A cysteine lies on the helical face of the Asp23/Gls24 family envelope stress response protein from Candidatus Egerieicola, amid the site covered by this antibody Fv. Every structure and effect described here was computed, and none was confirmed by experiment.

Target: MDFREKRHDFTLNISEQVIAQIAQLVVSDVEGVAQVVEPPKSFRRWLLPKTTHQLVQITPLSDSVEISIFVLLHNGYRIKEVAEQVQNCVKQAVQDLTGNTVSKVNVSIQGIAA

Starting Fv: VH: QVQLTESGPGLVAPSQSLSITCTVSGFSLDFFAVHWVRQPPGKGLEWLVVIGLLDNKRYNSALKSRLSISKDNSKSQVFLKMNSLQTDDTAMYYCARFLPRYYWGQGTTLTVSS VL: DIELTQSPATLSVTPGDSVSLSCRASQSIDTILHWYQQKSHESPRLLIKYAKTLESGIPSRFSGSGSGTDFTLSINSVETEDFGMYFCQQNMFLRATFGGGTKLEIK

In silico complex, binder last:
Amino acid sequence: MDFREKRHDFTLNISEQVIAQIAQLVVSDVEGVAQVVEPPKSFRRWLLPKTTHQLVQITPLSDSVEISIFVLLHNGYRIKEVAEQVQNCVKQAVQDLTGNTVSKVNVSIQGIAA
Amino acid sequence: QVQLTESGPGLVAPSQSLSITCTVSGFSLDFFAVHWVRQPPGKGLEWLVVIGLLDNKRYNSALKSRLSISKDNSKSQVFLKMNSLQTDDTAMYYCARFLPRYYWGQGTTLTVSS
Amino acid sequence: DIELTQSPATLSVTPGDSVSLSCRASQSIDTILHWYQQKSHESPRLLIKYAKTLESGIPSRFSGSGSGTDFTLSINSVETEDFGMYFCQQNMFLRATFGGGTKLEIK
Repeated sequence: MDFREKRHDFTLNISEQVIAQIAQLVVSDVEGVAQVVEPPKSFRRWLLPKTTHQLVQITPLSDSVEISIFVLLHNGYRIKEVAEQVQNCVKQAVQDLTGNTVSKVNVSIQGIAA
Repeated sequence: QVQLTESGPGLVAPSQSLSITCTVSGFSLDFFAVHWVRQPPGKGLEWLVVIGLLDNKRYNSALKSRLSISKDNSKSQVFLKMNSLQTDDTAMYYCARFLPRYYWGQGTTLTVSS
Repeated sequence: DIELTQSPATLSVTPGDSVSLSCRASQSIDTILHWYQQKSHESPRLLIKYAKTLESGIPSRFSGSGSGTDFTLSINSVETEDFGMYFCQQNMFLRATFGGGTKLEIK
């Protein structure tokens, strides 16, 4: 789904893929995050047909956006603290980019990287 | 490593224009916004303007008529221009990145004096 | 534009005292509120991000709380190196705003 931003004399469409790529870059720079990973197979295959899609999942709602992200953490970090930092940074980055409210950011810790 | 470095003229006469450059390293202007903030001697911080990754711009409403901002992604530079300088525009001028990690330049001093 | 109002303008305290600094936003900014310390002739130093999250390398005597419009920075047992200026900042939806600052000074 595309998001629109008004500029001077034209409307800019921002694809969901671009938003997801920016969110992925932002999450990757959060201290303690080792890697953004694909959603687990049980999450994708059971509910949806397999597709080649972005790592960050974006669900537009009528007046807001929900986001789901799956990460590995580095050893030695508190899971809750890193998850909150990911939530805050992603929410802010997507709001800054789209002008839309982000109502929910789901962060799933898939494990600890070596 | 992320760095931002301001460079500017130092001393400018009233009614002239300010041009300051922020040179960044360790990140791409294609993916991150850069802000300008100033601080008059002995006073607080005043946000001026931001240029985002999609060339989207936001201005301090009180100063918008005098400000312009642009960037050159290939040179990793952000350019601030402020017109019609007066002595109360004397300040330290910083460029900064506020997301996902917070980086400030060292600042460059502008003195507006006859 | 969102305004941030800091109070008090000045706090005079003795080392060892505990203090609280207030920042109030003119409209809800959720938790997108950050606290800085600034000493003379230095760039601002980030202390707290997103209302309550302590930045790496910042002593645990600093803490933050609040959401929406009312935010507090607390310093438990002020040390001599803590004297200086404190600013709150919001940067929701790409725009940024700073509070007017609170000066923490020795009594």

Binder residues carry H: or L: for the heavy or light chain and are numbered sequentially along each. Target residues have no prefix.

With H:P100F and L:Y50E, the binder's predicted hold loosened sharply. H:Pro100 had rested on Val26, Asp29 and Cys89, while L:Tyr50 had covered Asn88 and Cys89 and hydrogen-bonded to Gln92. The variant could not be placed reliably, so crowding or a buried charge near Cys89 remained conjecture.

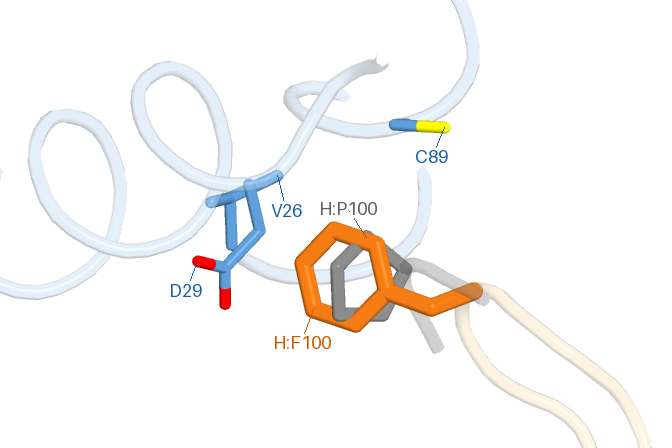
H:P100F beside Val26, Asp29 and Cys89, with the old side chain gray, the new one orange and target residues blue. Dashes in these pictures mark polar contacts in a single prediction; the text counts only contacts that most of the models share.

Under H:N56F and H:L99V, modelled affinity fell steeply. H:Leu99 had lain against Cys89, Gln92 and Ala93; the shorter valine met Ala93, Asp96 and Leu97. H:Phe56 reached Phe10, Thr98 and Gly99, where asparagine had only grazed the target. The Fv shifted, losing contacts with Ile22 and Leu25, and either substitution could have been responsible.

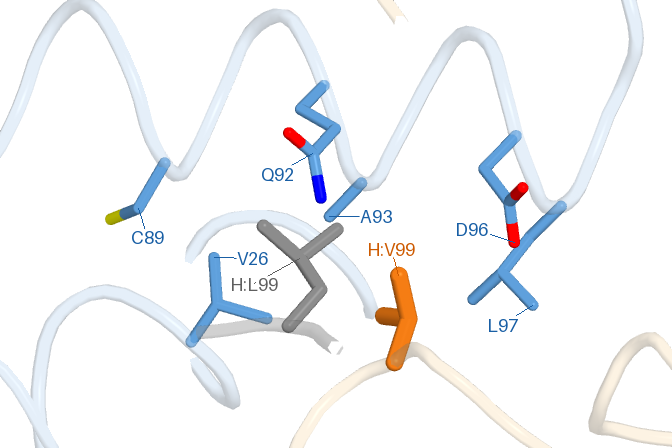
H:L99V with Cys89, Ala93, Asp96 and Leu97.

The effect of H:L54S, H:P100M and L:K49I on predicted binding was strongly negative. Serine gave up leucine's hydrophobic contacts with Leu12, Ile14 and Leu97, methionine missed Cys89, and isoleucine could not hydrogen-bond to Gln85. Two salt bridges also disappeared, H:Arg58 to Glu5 and H:Arg97 to Asp29.

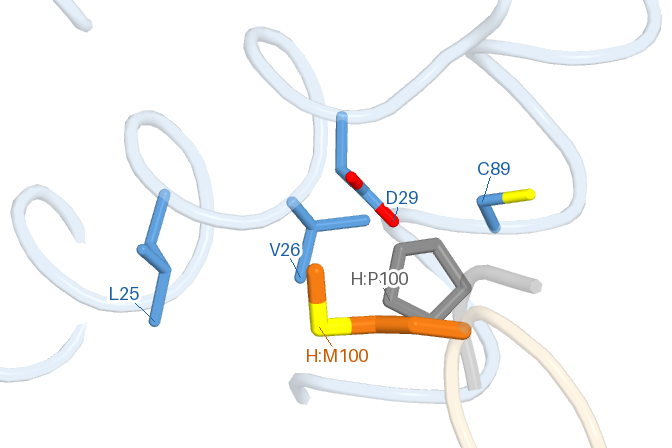
H:P100M near Val26, Asp29 and Cys89.

The variant with H:P100N, L:F93E and L:L94Y underperformed the current lead in prediction. H:Asn100 added hydrogen bonds to Asp29, but L:Glu93 lacked the ring's contacts with Gln95 and Gly99, and L:Tyr94 lost a backbone hydrogen bond to Asp96. H:Leu99 also left Cys89. The new polar bonds apparently did not cover these losses.

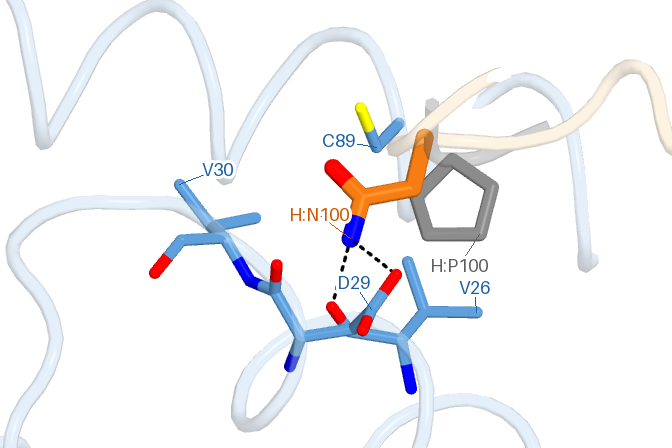
H:P100N among Val26, Asp29, Val30 and Cys89.

With H:L54K and L:D30W, the computed hold weakened greatly, and no dependable pose emerged. Lysine may have been unwelcome among Leu12, Ile14 and Leu97, and tryptophan could not replace the salt bridge from L:Asp30 to Lys91.

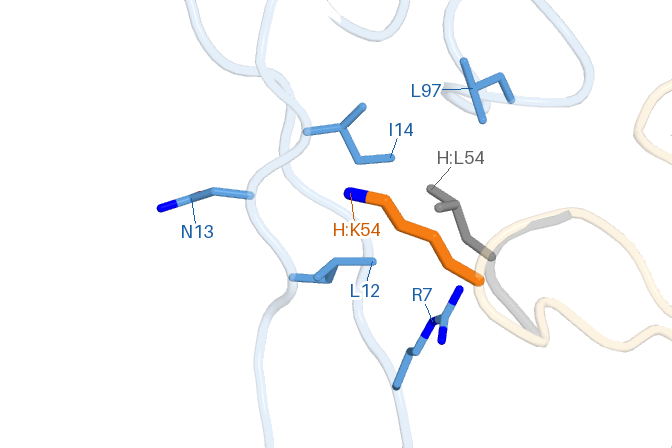
H:L54K laid onto the earlier pose, by Leu12, Ile14 and Leu97.

Under H:R101Y, L:I32L and L:F93Y, expected affinity dropped steeply. H:Tyr101 bonded to the backbone of Glu31 instead of Asp29, while L:Tyr93 kept the old contacts. L:Leu32 settled against Gln92 as L:Tyr50 lost it, suggesting competition for that glutamine. Removing a positive charge beside two acids may also have hurt.

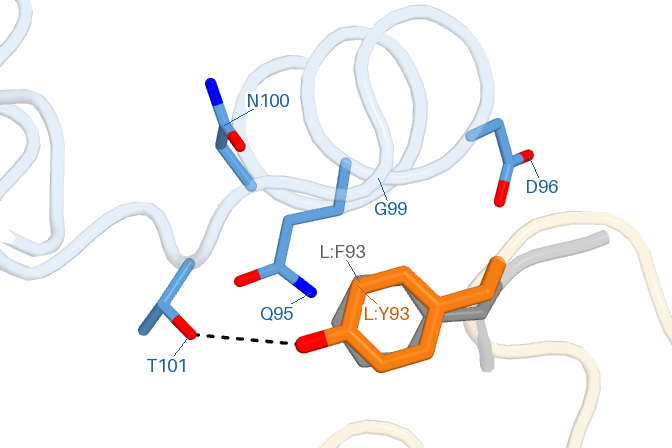
L:F93Y with Gln95, Asp96 and Gly99.

The modelled effect of H:D55Y, L:Y50V and L:T53L was strongly negative. H:Asp55 had only brushed Arg7, and L:Thr53 had leaned on Gln85. Losing the tyrosine ring over Asn88 and Cys89 was a plausible cause, though the new pose was too uncertain to tell.

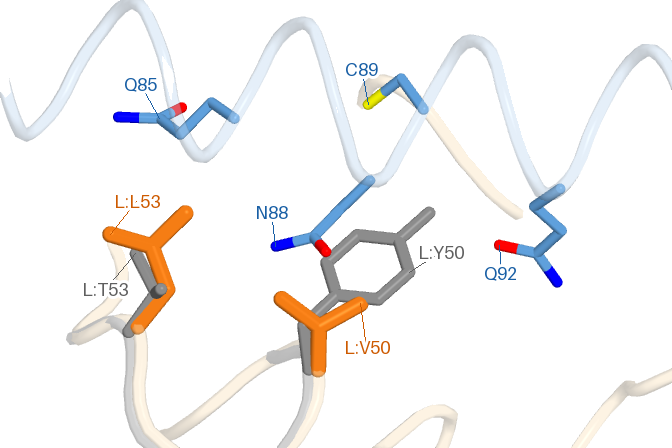
L:Y50V and L:T53L laid onto the earlier pose, near Gln85, Asn88 and Cys89.

The pair H:L54F and L:T31N outperformed the current lead in predicted binding and was carried forward. H:Phe54 kept Leu97 and exchanged Arg7, Leu12 and Ile14 for Val18. L:Asn31 hydrogen-bonded to Asn88, which threonine had scarcely reached. Either the larger hydrophobic ring or the longer polar side chain could have supplied the gain.

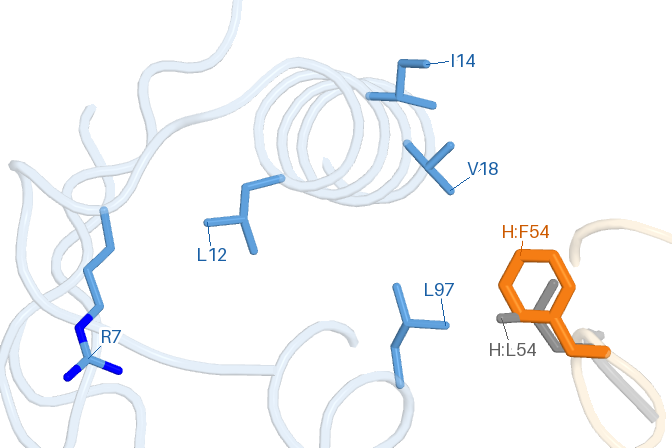
H:L54F with Leu12, Ile14, Val18 and Leu97.

With H:R101H, L:N31S and L:K49D, the predicted hold loosened drastically. Histidine lost the bond to the Asp29 backbone, serine lost Asn88, and H:Phe54 left Val18 and Leu97. L:Asp49 still bonded to Gln85, but the more negative binder surface may have suited Asp29 and Glu31 poorly.

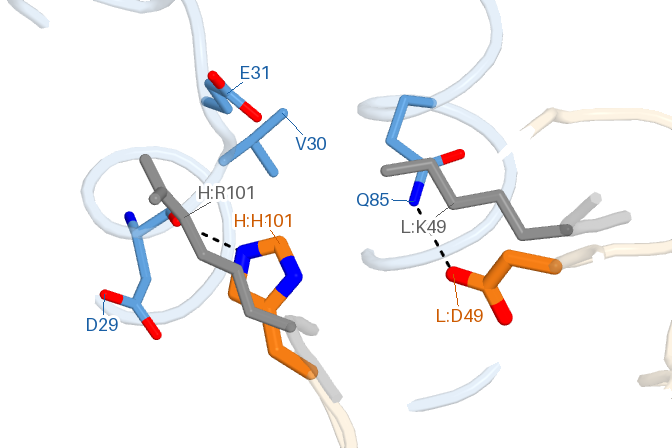
H:R101H and L:K49D with Asp29, Glu31 and Gln85.

Under H:G52A, H:N56I and L:N91D, computed affinity rose, and this variant became the current lead. H:Ala52 and H:Ile56 edged up to Leu97 from positions without steady contact, while L:Asp91 preserved both hydrogen bonds to Gln92. H:Phe32 and H:Arg101 closed on Asp29, but other contacts with Ile22 and Leu97 were lost. This mixed exchange did not clearly explain the gain.

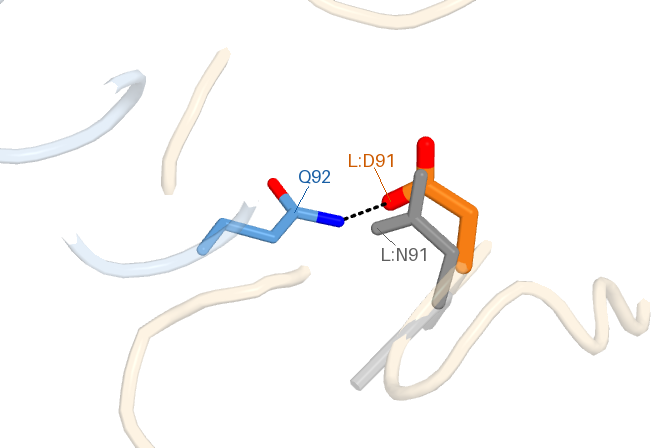
L:N91D beside Gln92.

The effect of H:F98M, L:M92K and L:F93G on predicted binding was about neutral, and they were not kept. The first two positions made little or no contact before or after. L:Gly93 lost Gln95 but retained the backbone hydrogen bond to Asp96, which needs no side chain.

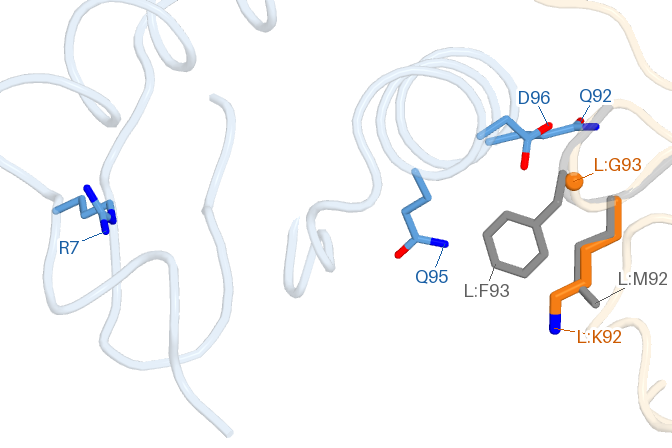
L:F93G and L:M92K near Gln92, Gln95 and Asp96.

The variant with L:Y50F and L:L94F roughly matched the current lead in prediction, without replacing it. L:Phe50 still covered Asn88 and Cys89 but had no hydroxyl for Gln92, and L:Phe94 lay on Asp96 and Leu97 as leucine had. The ring at L:50 seemed to matter more than its hydrogen bond.

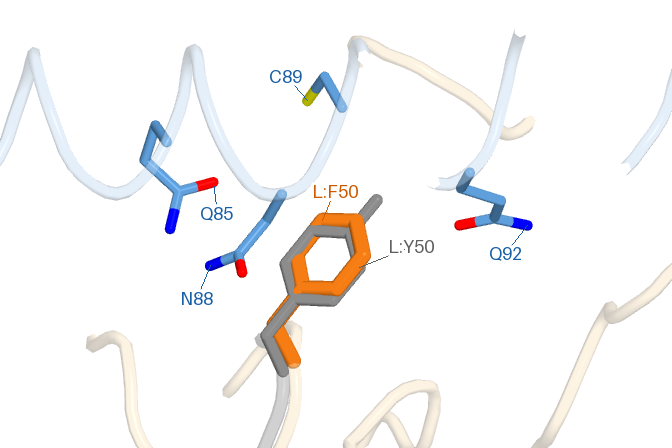
L:Y50F with Asn88, Cys89 and Gln92.

With H:F31N, H:P100V and L:Y50F, the modelled hold was essentially unchanged, and the current lead stood. H:Asn31 stayed on Leu25, and L:Phe50 touched Gln92 without bonding to it. Valine, compact and nonpolar like proline, kept Val26, Asp29 and Cys89 and added Val30.

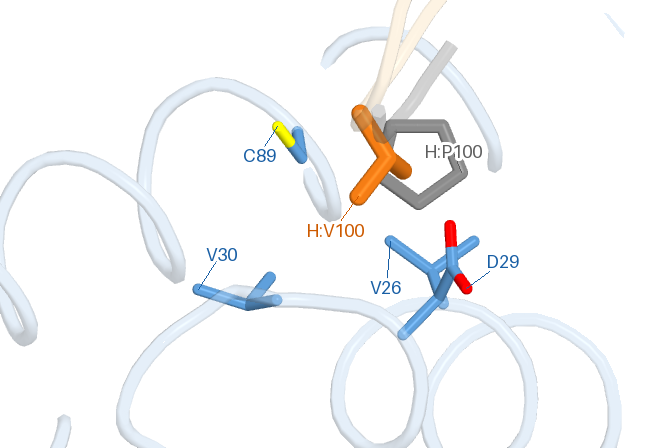
H:P100V among Val26, Asp29, Val30 and Cys89.

Under L:Y50L, L:D91S and L:F93S, predicted affinity plunged, leaving no trustworthy pose. The old side chains had engaged Asn88, Cys89, Gln92 and Gln95. Since glycine had been tolerated at L:93, the other two substitutions were likelier causes.

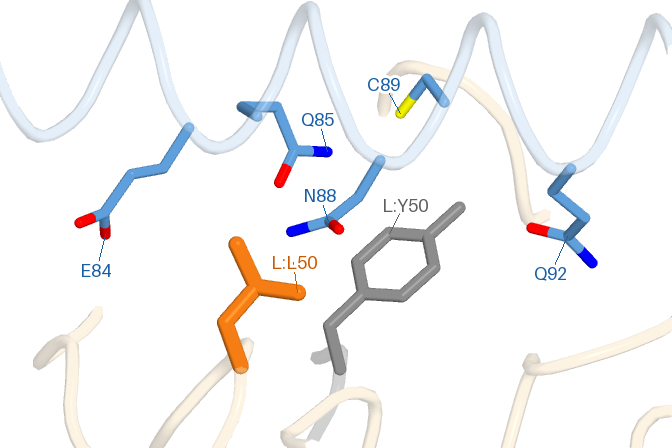
L:Y50L near Asn88, Cys89 and Gln92.

The computed effect of H:R97N, H:L99R and L:F93Y was severely negative, and the complex could not be modelled with confidence. Asparagine removed the charge that had paired with Asp29, while arginine probably fitted poorly into leucine's seat on Cys89 and Ala93. Tyrosine at L:93 had earlier preserved the local contacts.

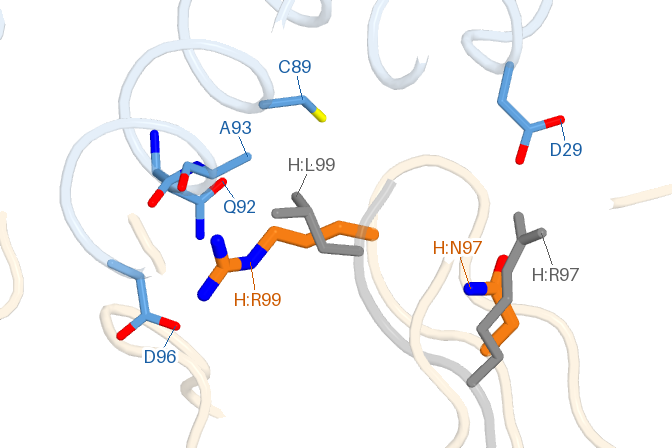
H:L99R and H:R97N with Asp29, Cys89 and Ala93.

The set H:F32M, L:T53E and L:L94N fell short of the current lead in predicted binding. Methionine only skimmed Asp29, and asparagine gave up leucine's packing against Asp96 and Leu97. L:Glu53 kept Gln85 and gained a hydrogen bond to Asn88, but sat close to Glu84, which may have repelled it.

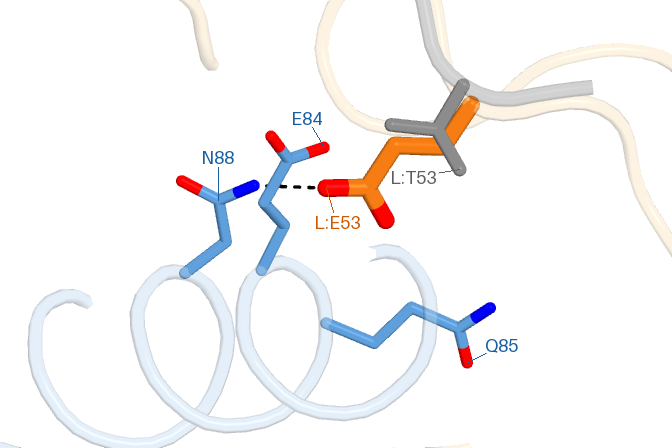
L:T53E beside Glu84, Gln85 and Asn88.

Under L:T53S and L:F93G, expected affinity hardly moved, and neither was adopted. Side-chain contacts with Gln85 and Gln95 vanished while the backbone bond to Asp96 survived, suggesting that those two contacts contributed little.

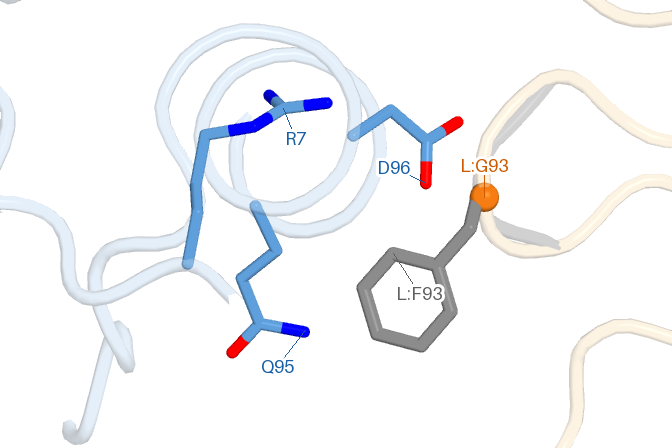
L:F93G near Gln95 and Asp96.

The effect of L:S56Q, L:D91F and L:L94I on modelled binding was strongly negative. The old residues had, respectively, bonded to Glu31, bonded to Gln92, and covered Asp96 and Leu97. No reliable pose remained to interpret, but a bulky ring in place of a polar partner for Gln92 was a reasonable suspect.

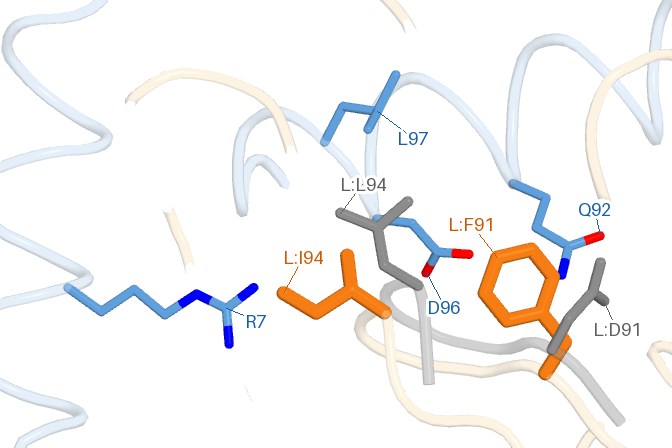
L:D91F and L:L94I with Gln92, Asp96 and Leu97.

The best design overall carried H:G52A, H:L54F, H:N56I, L:T31N and L:N91D. It was predicted to bind better than the starting Fv, through a confidently modelled interface.

Final Fv: VH: QVQLTESGPGLVAPSQSLSITCTVSGFSLDFFAVHWVRQPPGKGLEWLVVIALFDIKRYNSALKSRLSISKDNSKSQVFLKMNSLQTDDTAMYYCARFLPRYYWGQGTTLTVSS VL: DIELTQSPATLSVTPGDSVSLSCRASQSIDNILHWYQQKSHESPRLLIKYAKTLESGIPSRFSGSGSGTDFTLSINSVETEDFGMYFCQQDMFLRATFGGGTKLEIK

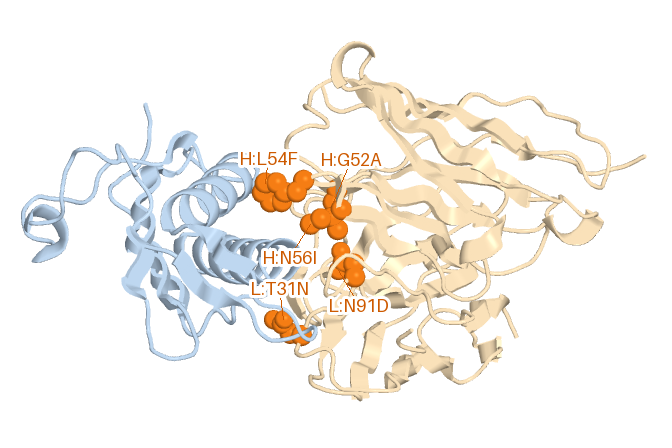
The final complex, with the target pale blue, the binder pale orange and side chains that differ from the start as orange spheres.

Because substitutions always came in groups, the preferences of single positions remained inferences. Around Cys89, the predictions favored a largely nonpolar cover: leucine at H:99, compact proline or valine at H:100, and an aromatic ring at L:50. Beside it they favored arginines at H:97 and H:101 facing Asp29 and Glu31, a small hydrogen-bonding partner for Gln92 such as aspartate at L:91, and asparagine at L:31 for Asn88. Hydrophobic residues at H:54 and L:94 suited the surface around Ile22 and Leu97, whereas L:93 appeared to need only its backbone bond to Asp96. The changes to avoid, by these predictions, were charge or extra bulk near Cys89, loss of the L:50 ring or either arginine, polar residues at H:54 or L:94, and an acid beside Glu84.